# Mutating a minibinder against Bacillus subtilis YqfT

Target, the uncharacterized protein YqfT: MILFQRIILQRLNQATADDLLKYSKQYGISLTRSQAVEVANLLYGKNVNIFNESERMRLLKQVETITSKETAQTVNELFKQFTS

Starting design, a 79-residue minibinder: SPDERAERVWKKLARVLDRGRRELKRLKNPSKKETRAVKRRAASEMRQVFREAAAEAGEEENAGGIEAFIPFLIRVYLP

Computed backbone of the complex, before any changes:
């Protein structure tokens, strides 16, 4: 695991609902506080490795259930920008 | 350790973003040109942070990922 990826994973592992609301606002993604809390619970302290395809797809399915298919697709497209 | 190095790099990036936020606040109603200048300076400083960190770790730069992450940080923290 390279340094750049570790930085991102450490931020995700400490992500809060407020962080997620900030991200969603800047990207025009509709996210309620209740949804942000649910998504944060999937991330905080869970050590999810989004650079692992199986872990990422599992997370995205849970996000889809909480929010929408469109939101999960948008989040995945954002992530793909980091995987060059 | 790799975890400690990653946290140290994040703190440097956070300081760059904090400095940019303070500059925008100090300018009060900044022009589009002034805002772009603050953002460009922050991007340049963050690139340097990553470049120095890669050199210290003996790692190759992840240029593609870094060039996507920096605009993300600016968009979120220097809106």
């Amino acid at each position: 695991m390279i340094l750049f990826q570790r930085i991102i994973l450490q931020r995700l592992n400490q992500a809060t609902a407020d962080d997620l609301l900030k991200y969603s606002k800047q990207y025009g993604i509709s996210l309620t506080r209740s949804q942000a809390v649910e998504v944060a619970n999937l991330l905080y302290g869970k050590n999810v490795n989004i650079f692992n395809e199986s872990e990422r797809m599992r997370l995205l399915k849970q996000v889809e259930t909480i929010t929408s298919k469109e939101t999960a697709q948008t989040v995945n497209e954002l992530f793909k920008q980091f995987t060059s | 350790s790799p975890d400690e190095r990653a946290e140290r790099v994040w703190k440097k990036l956070a300081r760059v973003l904090d400095r940019g936020r303070r500059e925008l606040k100090r300018l009060k109603n900044p022009s589009k040109k002034e805002t772009r200048a603050v953002k460009r300076r922050a991007a340049s400083e963050m690139r340097q942070v990553f470049r120095e960190a890669a050199a210290e770790a003996g790692e190759e730069e992840n240029a593609g990922g870094i060039e996507a992450f920096i605009p993300f940080l600016i968009r979120v923290y220097l809106p």

The site on YqfT was mostly helical. Binder helix 1 lay against target Leu3 and Ile7 and a polar edge formed by Arg6, Gln10 and Arg11. Binder helix 2, the following loop and the start of helix 3 gathered around target Phe4. Helix 3 then ran past target Ile8 and Phe82 to reach Lys22, Tyr23, Gln26 and Tyr27.

All structures were modelled and all effects judged from computed interface scores, with nothing measured at the bench. Each step began from the working design, the best one up to that point.

## Step 1. Trp10→Ser/Gly65→Pro

Trp10→Ser/Gly65→Pro was predicted to bind far more weakly than the starting design. Binder Trp10, in helix 1, had covered target Ile7 and Arg11, whereas serine offered only a hydrogen bond to Arg11. In helix 3, proline rested against target Phe4, which glycine had only grazed. Binder Asp3 also lost its polar contacts. Either removing the large ring or stiffening the backbone could have been responsible.

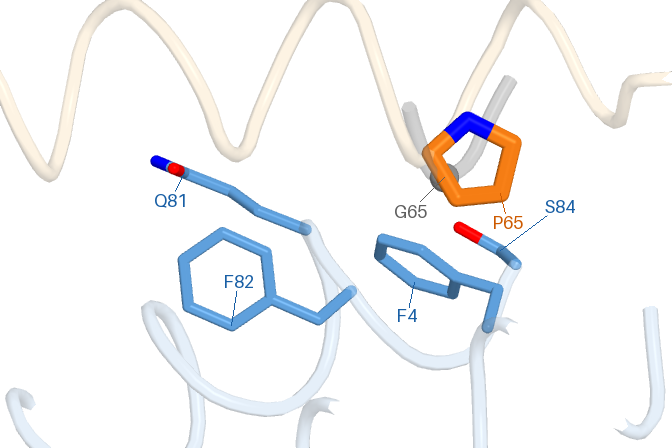
Gly65→Pro near target Phe4, Gln81, Phe82 and Ser84, with the old residue gray, the new one orange and the target's residues blue. The close-ups each come from a single predicted structure, whose polar contacts are dashed; the text follows the consensus of the predictions, so the two can differ.

## Step 2. Ala6→Gln

Ala6→Gln was far inferior by the score. The alanine, in binder helix 1, had sat against target Arg6 and Ile7, and the mutant could not be placed reliably on the target. There may have been room for little more than a methyl group.

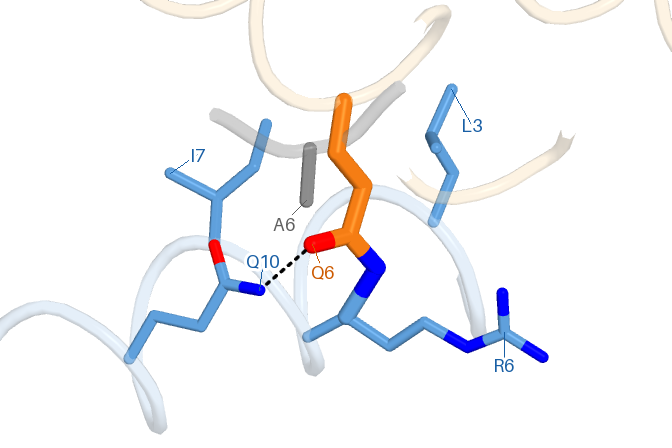
Ala6→Gln with target Leu3, Arg6, Ile7 and Gln10.

## Step 3. Asp3→Leu

With Asp3→Leu, predicted affinity was much lower. Near the start of binder helix 1, aspartate had formed a salt bridge with target Arg6 and hydrogen bonds to Gln10, while leucine merely leaned on Gln10. The salt bridge from binder Glu7 to target Arg11 also disappeared. A bulky hydrophobic group may have suited this polar edge poorly, though the contacts did not show which change mattered.

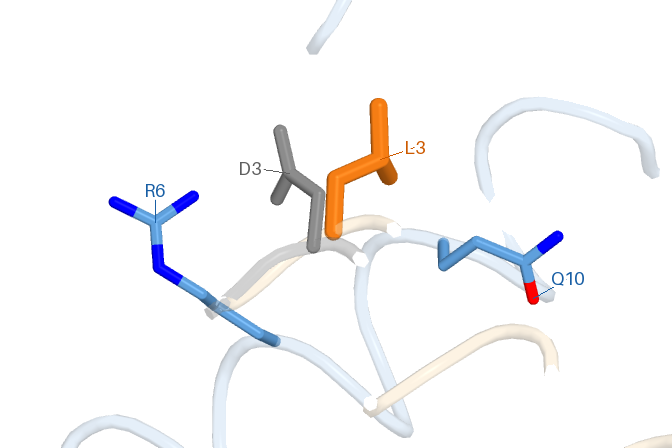
Asp3→Leu beside target Arg6 and Gln10.

## Step 4. Ile66→Phe

Ile66→Phe was predicted to be tolerated, but brought no gain and was not kept. Both side chains reached from binder helix 3 to target Phe4, although binder Phe50 lost its own contact with that ring in the mutant. Extra bulk apparently rearranged the packing without improving it.

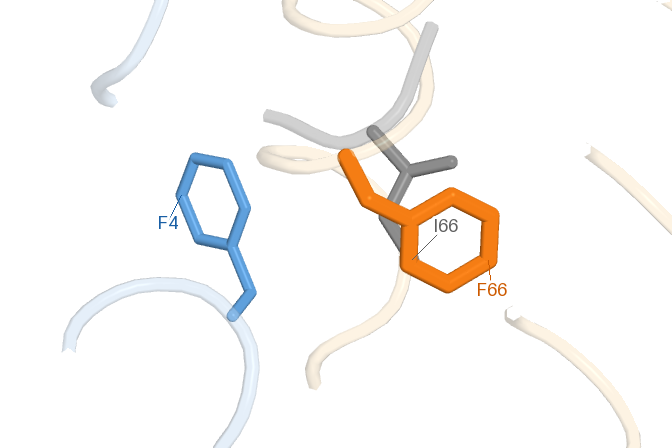
Ile66→Phe beside target Phe4.

## Step 5. Phe69→Leu

Phe69→Leu left predicted affinity about the same and was set aside. The phenylalanine, in binder helix 3, had touched target Phe4, Ile8 and Phe82. Leucine retained both aromatic partners but lost Ile8, suggesting that this hydrophobic patch did not strictly require a ring from the binder.

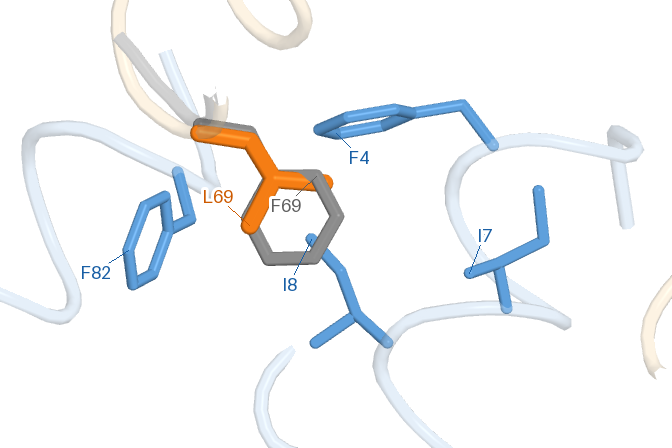
Phe69→Leu among target Phe4, Ile7, Ile8 and Phe82.

## Step 6. Arg5→Tyr/Asn62→Asp

Arg5→Tyr/Asn62→Asp was roughly level with the working design by the score and was not adopted. In binder helix 1, tyrosine lay against target Leu3 as arginine had. In the binder loop, aspartate preserved asparagine's contacts with target Ile2 and Phe4 and added a hydrogen bond to Ser84. That bond may have done little more than replace bonds to water.

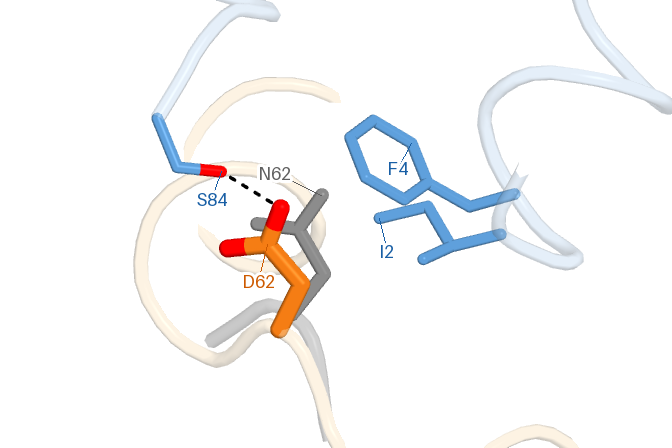
Asn62→Asp with target Ile2, Phe4 and Ser84.

## Step 7. Asp3→Glu/Val76→Phe

Asp3→Glu/Val76→Phe was predicted to be severely damaging. Glutamate kept the salt bridge to target Arg6 but gave up the hydrogen bonds to Gln10. In binder helix 3, phenylalanine retained valine's contacts with target Lys22 and Tyr23, reached Asp19, and hydrogen-bonded through its backbone to Lys22. Elsewhere, several contacts with target Ile2, Leu3 and Arg11 were lost. The larger side chains may have shifted the binder, but their effects could not be separated.

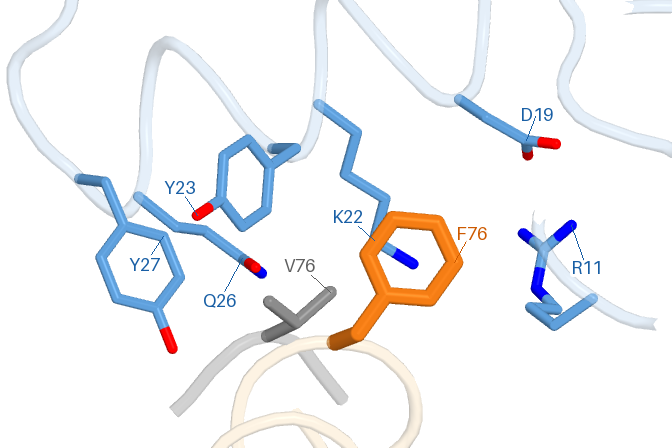
Val76→Phe with target residues including Asp19, Lys22, Tyr23 and Tyr27.

## Step 8. Glu7→His

Glu7→His was predicted to bind about as tightly as the working design, which stayed unchanged. The glutamate in binder helix 1 had formed a salt bridge with target Arg11, while histidine only brushed Gln10. The bridge seemed dispensable, although new packing against target Leu3, Phe4 and Ile7 may have offset its loss.

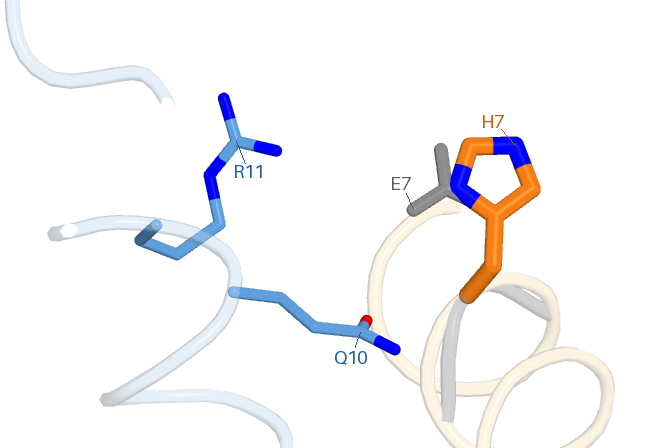
Glu7→His near target Gln10 and Arg11.

## Step 9. Arg75→Phe

Predicted affinity was far lower after Arg75→Phe. The arginine, late in binder helix 3, had lain along target Gln26 and Tyr27 and hydrogen-bonded to the Gln26 backbone. The mutant yielded no trustworthy model of the complex. A phenyl ring cannot donate that hydrogen bond, so an anchor may have been removed.

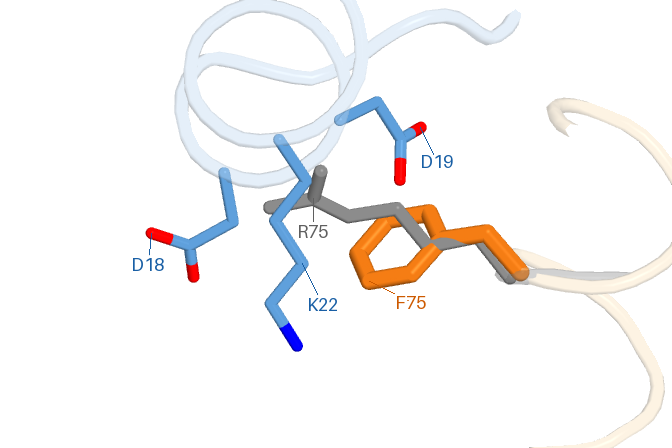
Arg75→Phe, with the old binder overlaid on the new pose and target Asp18, Asp19 and Lys22 drawn.

## Step 10. Arg5→Tyr/Ala6→Asn

By the score, Arg5→Tyr/Ala6→Asn was far inferior. In helix 1, binder Arg5 had contacted target Leu3, and binder Ala6 had contacted target Arg6 and Ile7. The mutant's placement was too uncertain to assign new contacts. Because the same tyrosine had been accommodated in step 6 and glutamine had fared badly in step 2, crowding at position 6 was the likelier cause.

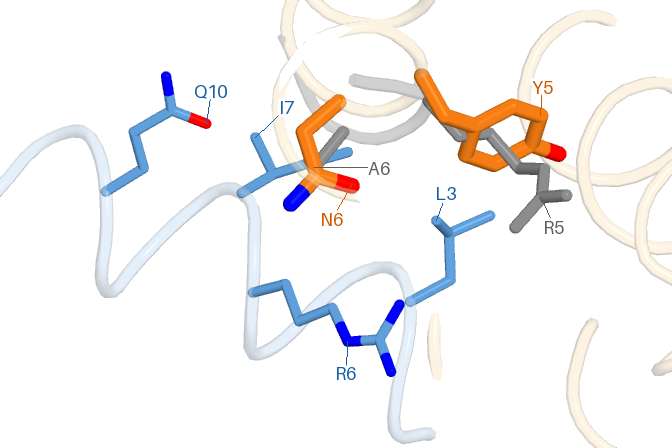
Arg5→Tyr/Ala6→Asn with target Leu3, Arg6, Ile7 and Gln10.

## Step 11. Ile66→Val

Ile66→Val was predicted to bind more tightly and replaced the starting sequence as the working design. Valine, one carbon smaller, scarcely reached target Phe4, against which isoleucine had packed. However, binder Phe50 gained contacts with target Leu3 and Ile7, and binder Val9 with target Leu3. Binder Ala6 and Phe72 lost touch with target Ile7 and Tyr23, respectively. Trimming this helix 3 side chain may have let its neighbours settle onto the hydrophobic surface.

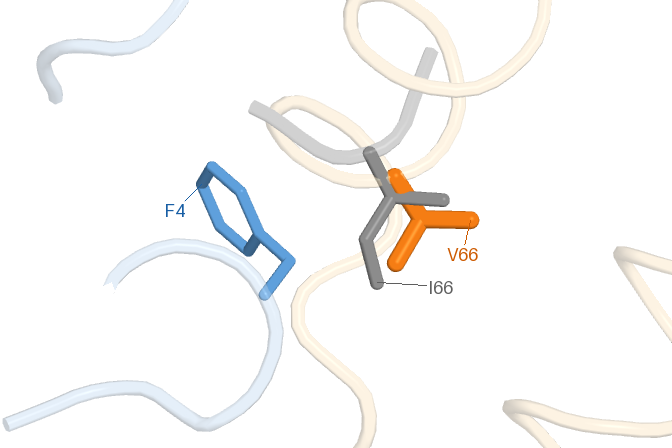
Ile66→Val beside target Phe4.

## Step 12. Asp3→Ala/Phe69→Tyr

Asp3→Ala/Phe69→Tyr was predicted to be advantageous, and both mutations were carried forward. Alanine gave up the salt bridge to target Arg6 and made only glancing contact with Arg6 and Gln10. Tyrosine stayed on target Phe4, Ile8 and Phe82 but lost the Ile7 contact that phenylalanine had made in the working design. Binder Glu59 gained contact with target Ile2 and a hydrogen bond to the Leu3 backbone. Neither mutation could be credited alone, and their own contacts did not explain the gain.

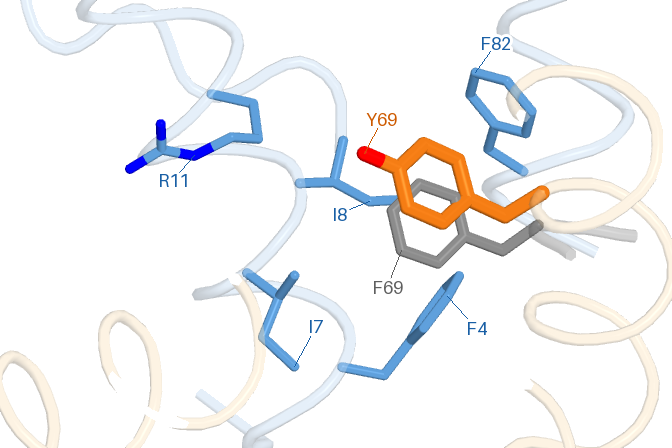
Phe69→Tyr among target Phe4, Ile7, Ile8, Arg11 and Phe82.

## Step 13. Val76→Trp

Val76→Trp was predicted to bind much more weakly and was dropped. Valine had fitted against target Lys22 and Tyr23, whereas no dependable bound arrangement emerged with tryptophan. Together with step 7, this suggested that large rings suited this part of binder helix 3 poorly.

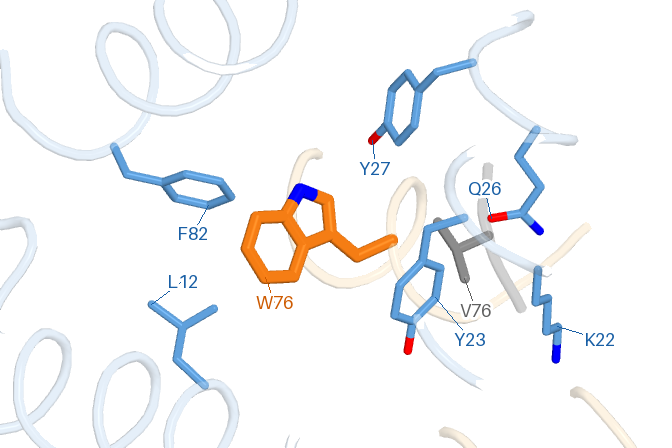
Val76→Trp with target residues including Lys22, Tyr23, Gln26 and Tyr27.

## Step 14. Arg75→His

Arg75→His was predicted to be highly damaging and was not kept. The binder's position became uncertain, leaving no evidence that histidine could replace arginine on target Gln26 and Tyr27. Histidine can donate hydrogen bonds but, like phenylalanine, is shorter and less flexible than arginine. Reach, and perhaps charge, therefore seemed important.

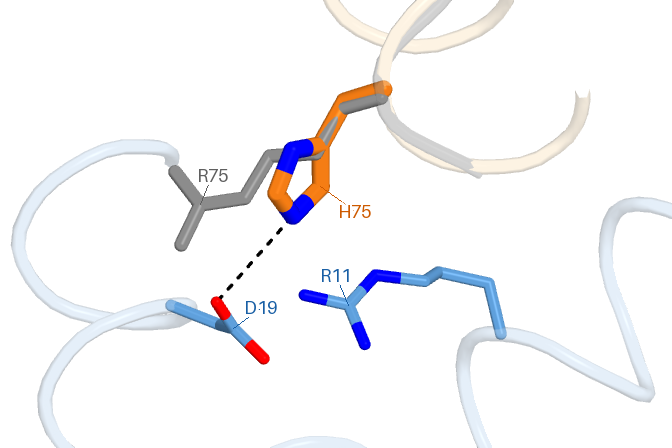
Arg75→His, with the old binder overlaid on the new pose and target Arg11 and Asp19 drawn.

## Step 15. Gly64→Lys

Gly64→Lys gave higher predicted affinity and entered the working design. Glycine, early in binder helix 3, had hardly touched target Gln81, and lysine only skimmed Gln81 and Ser84. Elsewhere, binder Glu7 gained a hydrogen bond to target Gln10. The local contacts explained little, though replacing a flexible glycine may have steadied the helix.

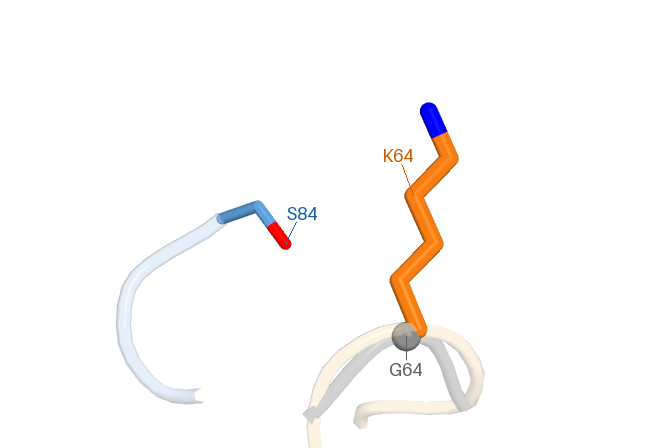
Gly64→Lys near target Ser84.

## The final design

The best design carried Asp3→Ala/Gly64→Lys/Ile66→Val/Phe69→Tyr. It was far superior to the start by the score, and its interface was modelled with confidence.

Final sequence: SPAERAERVWKKLARVLDRGRRELKRLKNPSKKETRAVKRRAASEMRQVFREAAAEAGEEENAKGVEAYIPFLIRVYLP

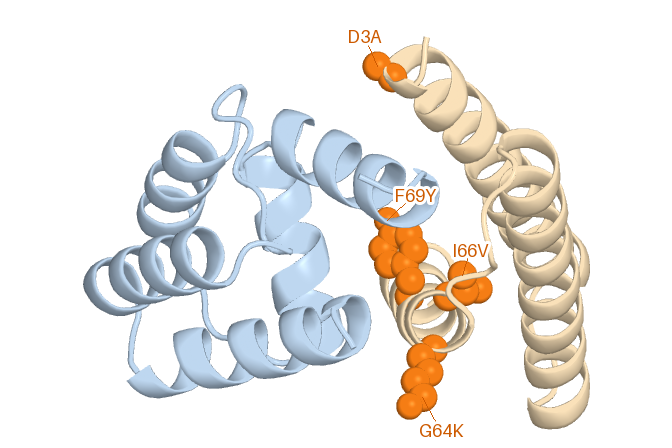
The whole final complex, with the target pale blue, the binder pale orange and the side chains that differ from the start as orange spheres.

## What YqfT wants from a binder

The predictions favored a closely fitted hydrophobic centre, with binder Phe50, Val66 and Tyr69 covering target Phe4, Ile7, Ile8 and Phe82. Valine was preferred to isoleucine or phenylalanine at position 66. Position 69 accepted phenylalanine, leucine or, in a paired change, tyrosine. Nearby, lysine was preferred to glycine at position 64 despite little direct contact.

Further along helix 3, the favored designs kept binder Phe72 on the target's aromatic rings, though it was never varied. They also kept a long, hydrogen-bonding arginine at position 75 against target Gln26 and Tyr27, and a compact valine at position 76 against target Lys22 and Tyr23.

On helix 1, the predictions favored a small alanine at position 6, facing target Arg6 and Ile7. Position 3 accepted aspartate or, alongside binder Tyr69, alanine. Neither starting salt bridge appeared individually essential.

The predictions argued against leucine at binder position 3, larger amides at 6, rings in place of arginine at 75, and bulky aromatics at 76.